User: The target is small ubiquitin-like modifier 1 (SUMO1).

Target sequence: MSETPADNHNGEQEQQQENKDQDQPQSLQLKVKNAEGKEVMFKLKRGTPLRKLMDAYCTREGLPSDGVRFLYDGERINRDSTPQELDMQDQDEIDALVEQTGGCGLF

Starting minibinder sequence: SSRGLRIADEIEPLLREKMEQLRKKMAAQGEPDPDDAILFEILGARVGNLDEYRRRGPSEHFRRLFRSAAKTLRDYGDPLANRIAELYEQMA

Predicted structure:
């Protein structure tokens, strides 16, 4: 009548020490730097679309997502690009340029 | 308008509910998923955007912010995020 646990006979005891950095880091930290030199750091996975970083930055700054241009090595970042696709390294910098909207600057 | 204020009052508790879900998920992780941490930060800032909206009232600036918020939440796509996105879309 005693309930004896038999879970010690399971063939798969999950260990909590799963290594995630076996060959190369799966995450990296990127700096977003505005024209005034303010830096904001974001950690993301190498496979995460950069729009998530862009959206977080714009939200933090109170800006709509279409109000900031993001550059990496002087080239505009596609929102669907990933750090892995762009061969970004840990601590790399992204420039955030606030765009003038409306009747100037774009045309 | 009073409609925008009522919708903002519906959004805020859902944002806080999603933040609490993320907080519990990250607390249960040995190494929190960076994507969860990014979303948590975004949602916290979104609460601040709602406070500004209530203080300043409707404008094109806030319509653009709310369209952006909806798109971000649709990208995550879980049921609670989608419910919040639907409300933001009504404000945009």
């Amino acid at each position: 009548m005693s309930e004896t646990p038999a879970d010690n006979h399971n063939g798969e005891q999950e260990q909590q020490q799963e290594n995630k950095d076996q060959d190369q880091p799966q995450s990296l930290q990127l700096k977003v730097k505005n024209a005034e030199g303010k830096e904001v750091m974001f950690k993301l996975k190498r496979g995460t679309p950069l729009r998530k970083l862009m959206d977080a930055y714009c939200t933090r700054e109170g800006l709509p997502s279409d109000g900031v241009r993001f550059l990496y090595d002087g080239e505009r970042i596609n929102r669907d690009s990933t750090p892995q696709e762009l061969d970004m390294q840990d601590q790399d910098e992204i420039d955030a340029l606030v765009e003038q909207t409306g009747g100037c600057g774009l045309f | 308008s009073s409609r925008g204020l009522r919708i903002a009052d519906e959004i805020e508790p859902l944002l806080r509910e999603k933040m609490e879900q993320l907080r519990k998920k990250m607390a249960a992780q040995g190494e929190p998923d960076p994507d969860d941490a990014i979303l948590f930060e975004i949602l916290g800032a979104r609460v601040g955007n709602l406070d500004e909206y209530r203080r300043r009232g409707p404008s094109e600036h806030f319509r653009r912010l709310f369209r952006s918020a909806a798109k971000t939440l649709r990208d995550y796509g879980d049921p609670l995020a989608n419910r919040i996105a639907e409300l933001y879309e009504q404000m945009a």

Advisor: Nothing here is measured; all structures and effects on binding are computed predictions.

User: Is predicted binding preserved, improved or reduced by the binder substitution T72I?

Advisor: Greatly reduced. T72, in binder helix 3, hydrogen-bonds to target D55, and the mutant has no reliable placement on the target. Isoleucine lacks the hydroxyl for that bond, which may matter in this starting design. The start remains the incumbent, the best design so far.

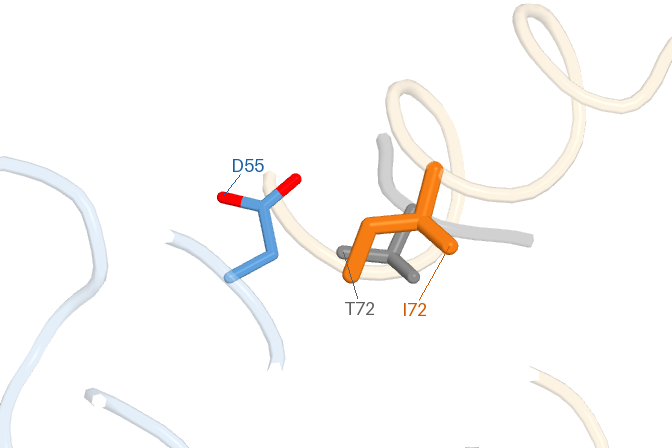
T72I beside target D55, with the old side chain gray, the new one orange and target residues blue. Each close-up shows one of several predicted models, with close polar atoms joined by dashes; only those that persist from model to model count as bonds in the text.

User: Does R64Y leave the predicted affinity intact?

Advisor: No, it drops sharply. In helix 3, binder R64 rests against target P64 and forms a salt bridge with target D66. With tyrosine, the binding geometry becomes uncertain. Its large, neutral ring may be a poor partner for that aspartate.

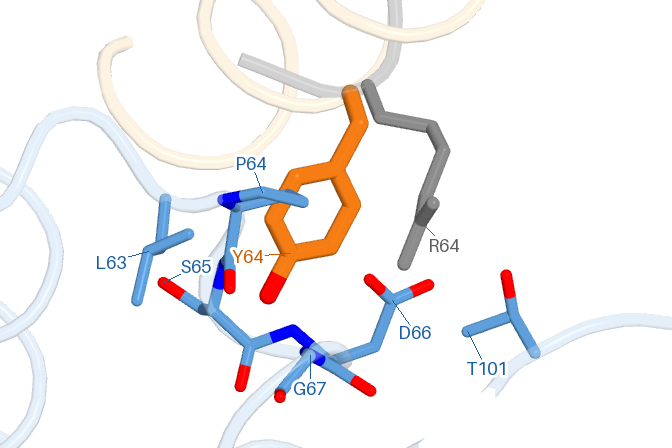
R64Y laid onto the earlier design's pose, near target P64, S65 and D66.

User: Suppose P34I were present. Would this be a poorer binder?

Advisor: Yes, a much poorer one is predicted. Binder P34, in helix 2, nestles against target K43, L44 and K45, and the mutant finds no convincing fit. Isoleucine may be too bulky to lie against that strand.

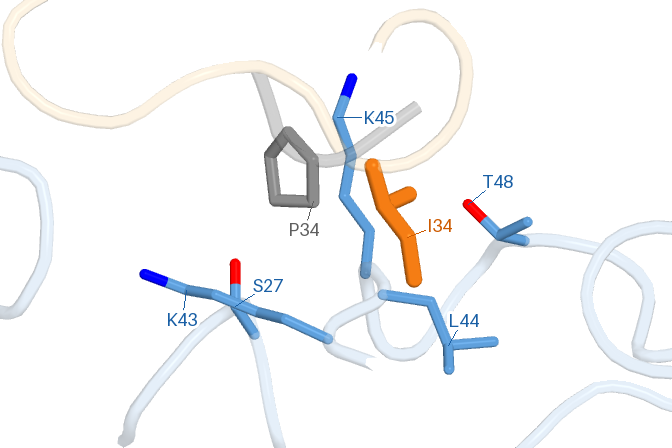
P34I laid onto the earlier design's pose, near target K43, L44 and K45.

User: What happens to binding with H61N?

Advisor: It is predicted to fall steeply. Binder H61, in helix 3, only grazes target G62, yet the mutant cannot be placed with confidence. So faint a contact does not explain the loss.

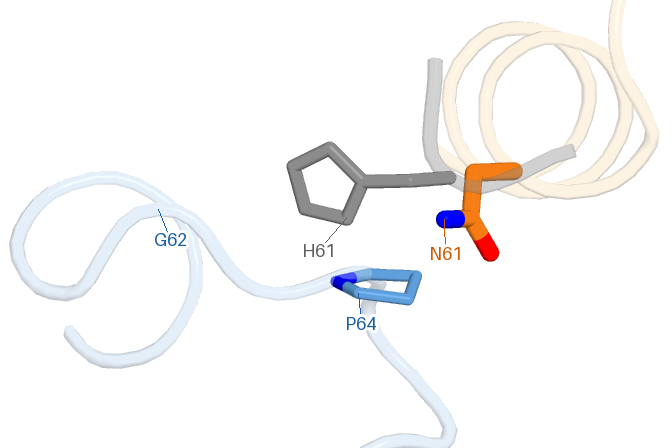
H61N near target G62 and P64.

User: Is affinity unchanged by A81L?

Advisor: No, predicted affinity rises greatly, and this mutant becomes the incumbent. Position 81, in binder helix 4, makes no lasting target contact with either side chain, though binder D75 now packs against target R51. Leucine may fill out the binder's own packing and steady its binding face, but that is an inference.

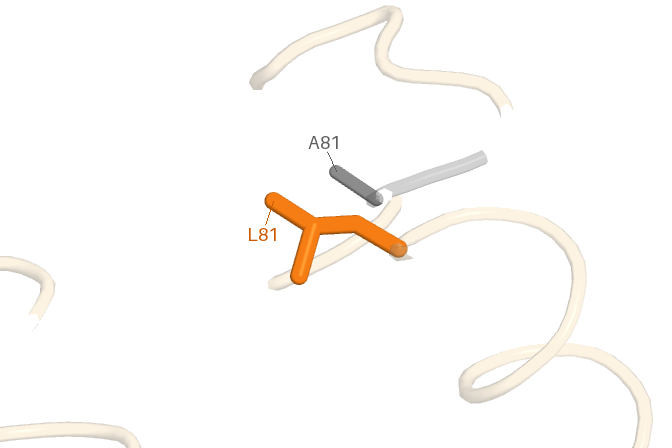
A81L, with no target residue close enough to be drawn.

User: Suppose the incumbent carried T72I+G77D. Would it bind less well?

Advisor: No, it is predicted to bind better, and both substitutions are carried forward. Binder I72 still lies against target D55 but gives up the hydrogen bond, and binder S68 loses its packing against target S65. Position 77, in a binder loop, has no stable target contact before or after. These contacts do not explain the gain, and this mutant alone cannot divide the credit. It does show that T72I, so damaging in the starting design, is tolerated alongside A81L and G77D.

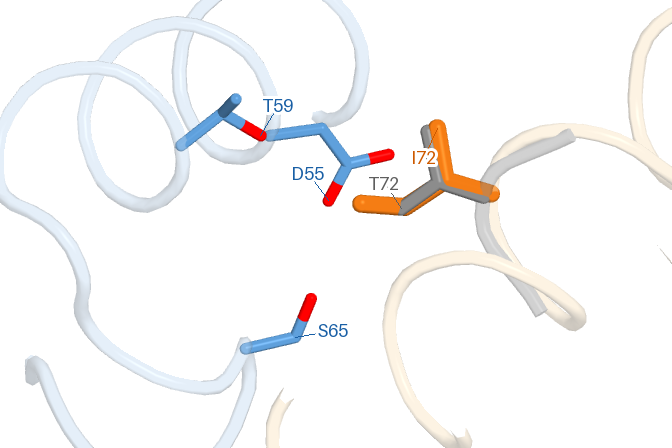
T72I near target D55, T59 and S65.

User: Is binding preserved, improved or reduced by the reversal, I72T?

Advisor: Preserved, by prediction, so the incumbent keeps I72. Threonine restores the hydrogen bond to target D55 and still packs there, with no clear benefit. Since either residue serves in this setting, G77D is the likelier source of the previous gain.

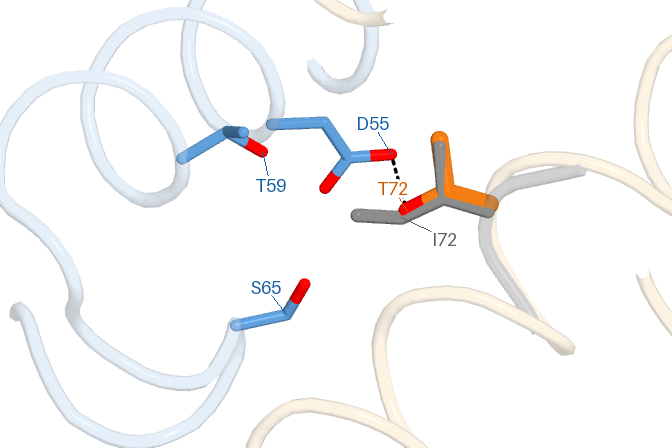
I72T near target D55, T59 and S65.

User: Does N49S+S68K leave affinity intact?

Advisor: No, computed affinity drops a long way. Binder N49 only brushes target T59, while binder S68, in helix 3, sits against target P64 and hydrogen-bonds to the backbone of target S65. The mutant has no dependable bound arrangement. A long lysine may not fit where serine approaches the backbone so closely, but N49S could also be responsible.

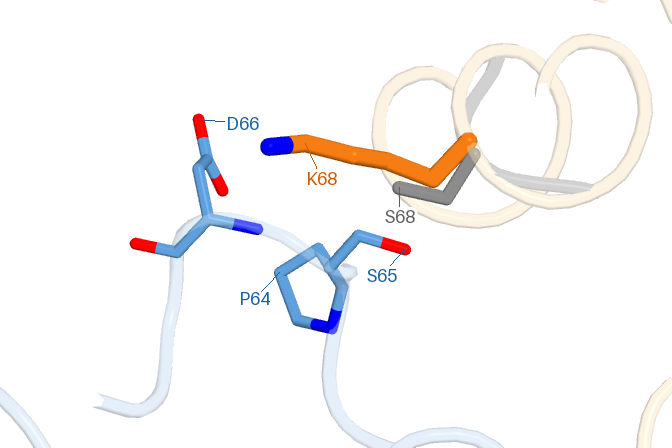
S68K laid onto the earlier design's pose, near target P64, S65 and D66.

User: Would E41D+L65F make this a poorer binder?

Advisor: Yes, a poorer one is expected. In helix 2, binder E41 forms a salt bridge with target R60, which the shorter aspartate hardly reaches. In helix 3, binder L65 covers target G62, L63 and P64, while phenylalanine keeps G62 and L63 but loses P64. Either substitution, or both, could account for the decline.

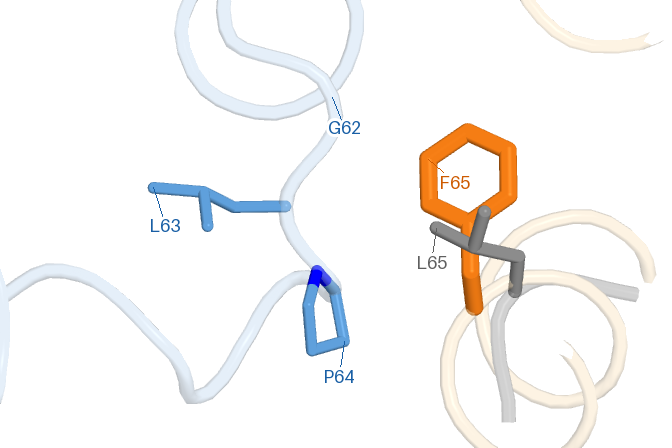
L65F near target G62, L63 and P64.

User: How does binding fare with P34I+E41F?

Advisor: It is greatly reduced in the prediction. The incumbent uses P34 against target K43, L44 and K45, and E41 against target R60, whereas the mutant's position on the target is unresolved. This agrees with the earlier P34I result, though the effect of phenylalanine cannot be separated out.

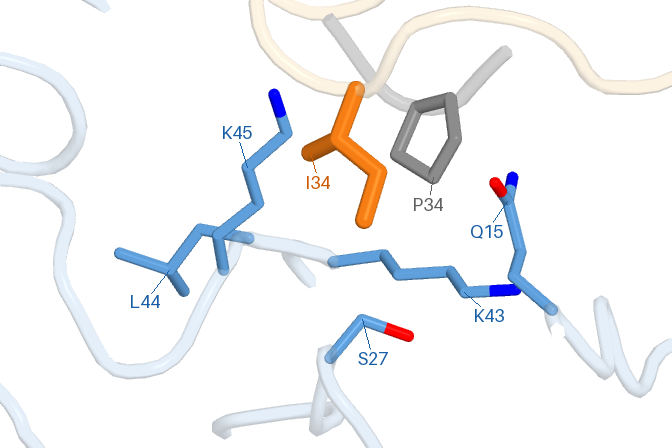
P34I near target K43, L44 and K45.

User: Does affinity stay the same with R46M?

Advisor: No, predicted affinity increases, and R46M joins the incumbent. Binder R46, in helix 2, packs against and hydrogen-bonds to target T59, which methionine only skims. Elsewhere, binder N49 gains a hydrogen bond to the backbone of target T59, and binder H61 to that of target G62, while binder L65 loses contact with target P64. The smaller, neutral side chain may let its neighbours settle against the target's backbone.

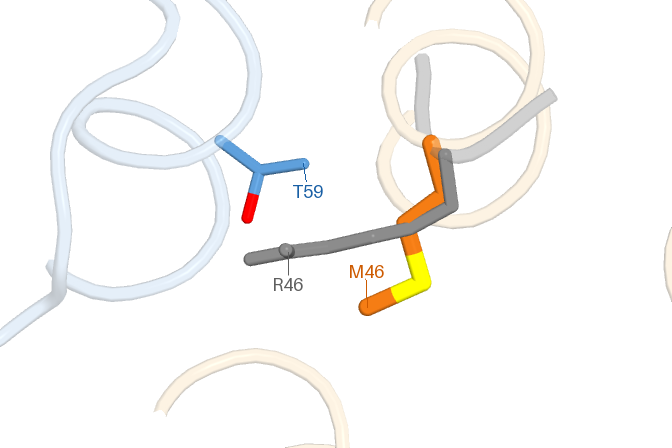
R46M beside target T59.

User: Suppose E41Q were present. Would binding suffer?

Advisor: No, it is predicted to be about as good, and the incumbent stays. The salt bridge to target R60 disappears, and glutamine makes only glancing contact with target F42. That charge pair seems dispensable here, which cautions against blaming its loss for the E41D+L65F result.

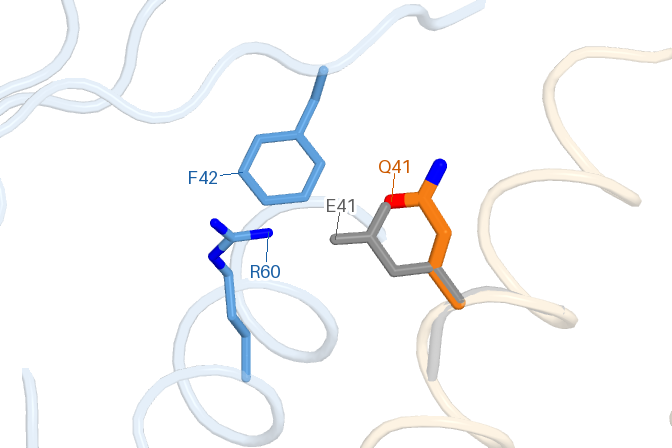
E41Q near target F42 and R60.

User: Is binding preserved, improved or reduced with S68T?

Advisor: Predicted binding is preserved, and the incumbent keeps serine. Binder S68 touches target P64 and hydrogen-bonds to the backbone and side chain of target S65. Threonine packs against both residues without those bonds, so small size may matter more here than hydrogen bonding.

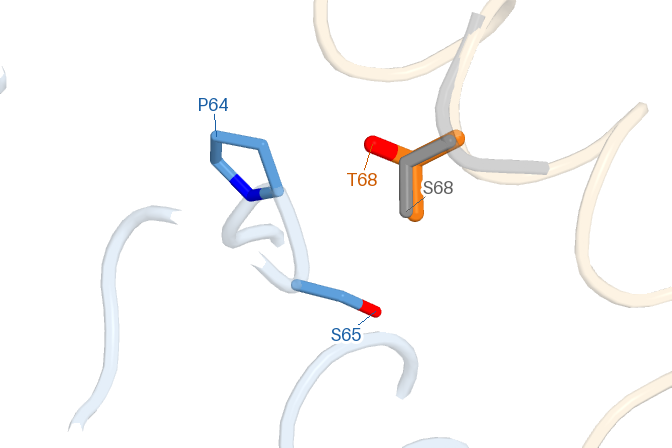
S68T near target P64 and S65.

User: Does D35E leave affinity intact?

Advisor: Yes, modelled affinity is about the same, and D35 stays. In helix 2, binder D35 packs and forms a salt bridge with target K45, and hydrogen-bonds to target T48. The longer glutamate simply leans on T48, suggesting that those polar contacts are not essential.

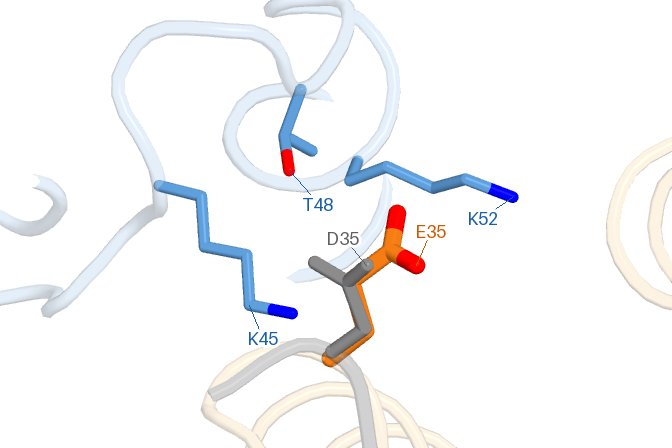
D35E near target K45, T48 and K52.

User: Would R64H make a poorer binder?

Advisor: No, it is expected to bind about as well, so the incumbent stands. Histidine keeps the contact with target P64 and replaces the salt bridge to target D66 with a hydrogen bond, while binder L65 regains target P64. A compact polar ring may suit this spot better than tyrosine, although R64Y was made in the starting design, which may be less forgiving.

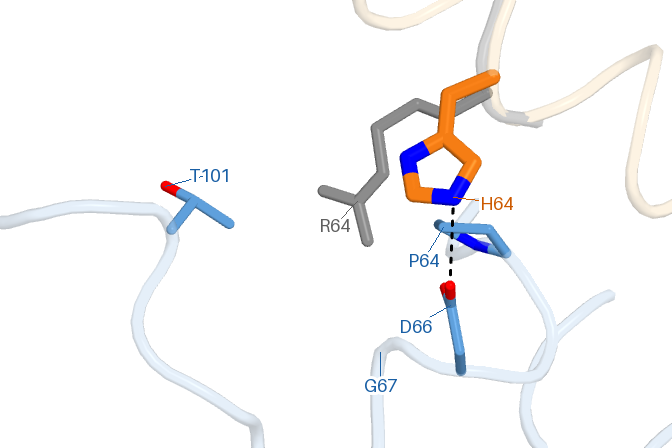
R64H near target P64 and D66.

User: What does P34T do to binding?

Advisor: It roughly preserves predicted binding, and proline is retained. Threonine still meets target K43 but loses L44 and K45, so proline's full footprint is not required. Being smaller and more polar than isoleucine may help, but the P34I mutants also differ at other positions.

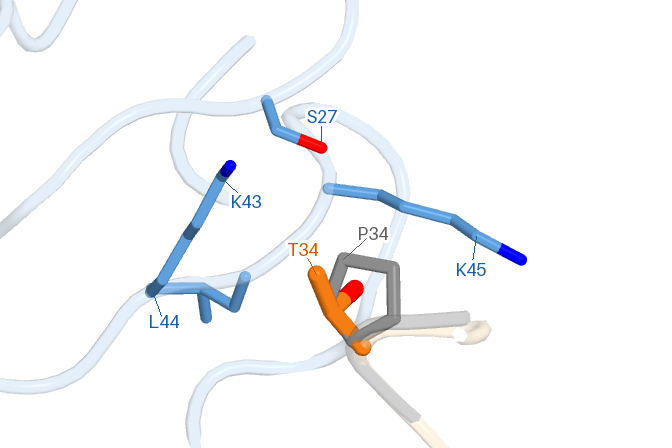
P34T near target K43, L44 and K45.

User: Is affinity intact after H61Q?

Advisor: Yes, computed affinity is about level, and H61 stays. The hydrogen bond to the backbone of target G62 gives way to packing against target L106. Binder N49 also reaches L106, and binder E52 meets target L106 and F107. These contacts with the target's tail may offset the lost bond. The contrast with H61N could reflect glutamine's longer reach or the changed background.

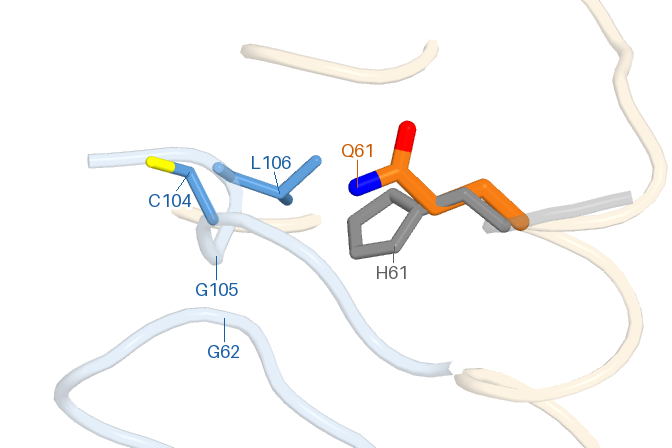
H61Q near target G62, C104, G105 and L106.

User: Which design comes out best overall?

Advisor: The one carrying R46M+T72I+G77D+A81L. It is predicted to bind far better than the start, with a confidently modelled interface.

Final sequence: SSRGLRIADEIEPLLREKMEQLRKKMAAQGEPDPDDAILFEILGAMVGNLDEYRRRGPSEHFRRLFRSAAKILRDYDDPLLNRIAELYEQMA

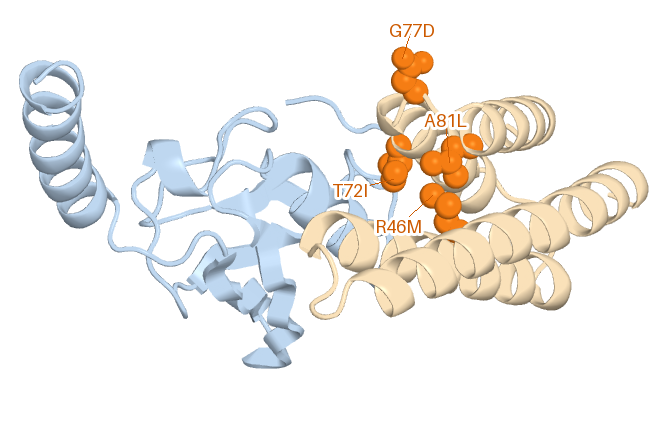
The final complex, with the target pale blue, the binder pale orange and the side chains that differ from the start as orange spheres.

User: What does this target want from a binder?

Advisor: The predictions favor an interface carried by binder helices 2 and 3, with nonpolar packing flanked by polar side chains. Along helix 2, a compact residue at binder position 34, proline or threonine, lies on the target strand around K43. Binder I38, I42 and A45 cover the target helix at K52, D55, A56 and T59. Methionine is preferred to arginine at binder position 46, where it accompanies hydrogen bonds from binder N49 and H61 to the target's backbone.

Along helix 3, the target loop from G62 to D66 is matched by histidine or glutamine at binder position 61, arginine or histidine at 64, leucine at 65, and serine or threonine at 68. Isoleucine or threonine at binder position 72 can face target D55 once binder L81 and D77 are present, and binder Y76 rests on target K52.

Acidic side chains meet the target's basic ones: binder D33 and D35 pair with target K45, binder E41 with target R60, and binder D75 with target R51 and K52. The bridges from positions 35 and 41 can each be given up with little predicted cost. Away from direct contact, the predictions favor leucine at binder position 81 and probably aspartate at 77.

They disfavor P34I and, at least in the starting design, R64Y, H61N and T72I alone. They also disfavor N49S+S68K, E41D+L65F and P34I+E41F as pairs, without showing how much each substitution contributes.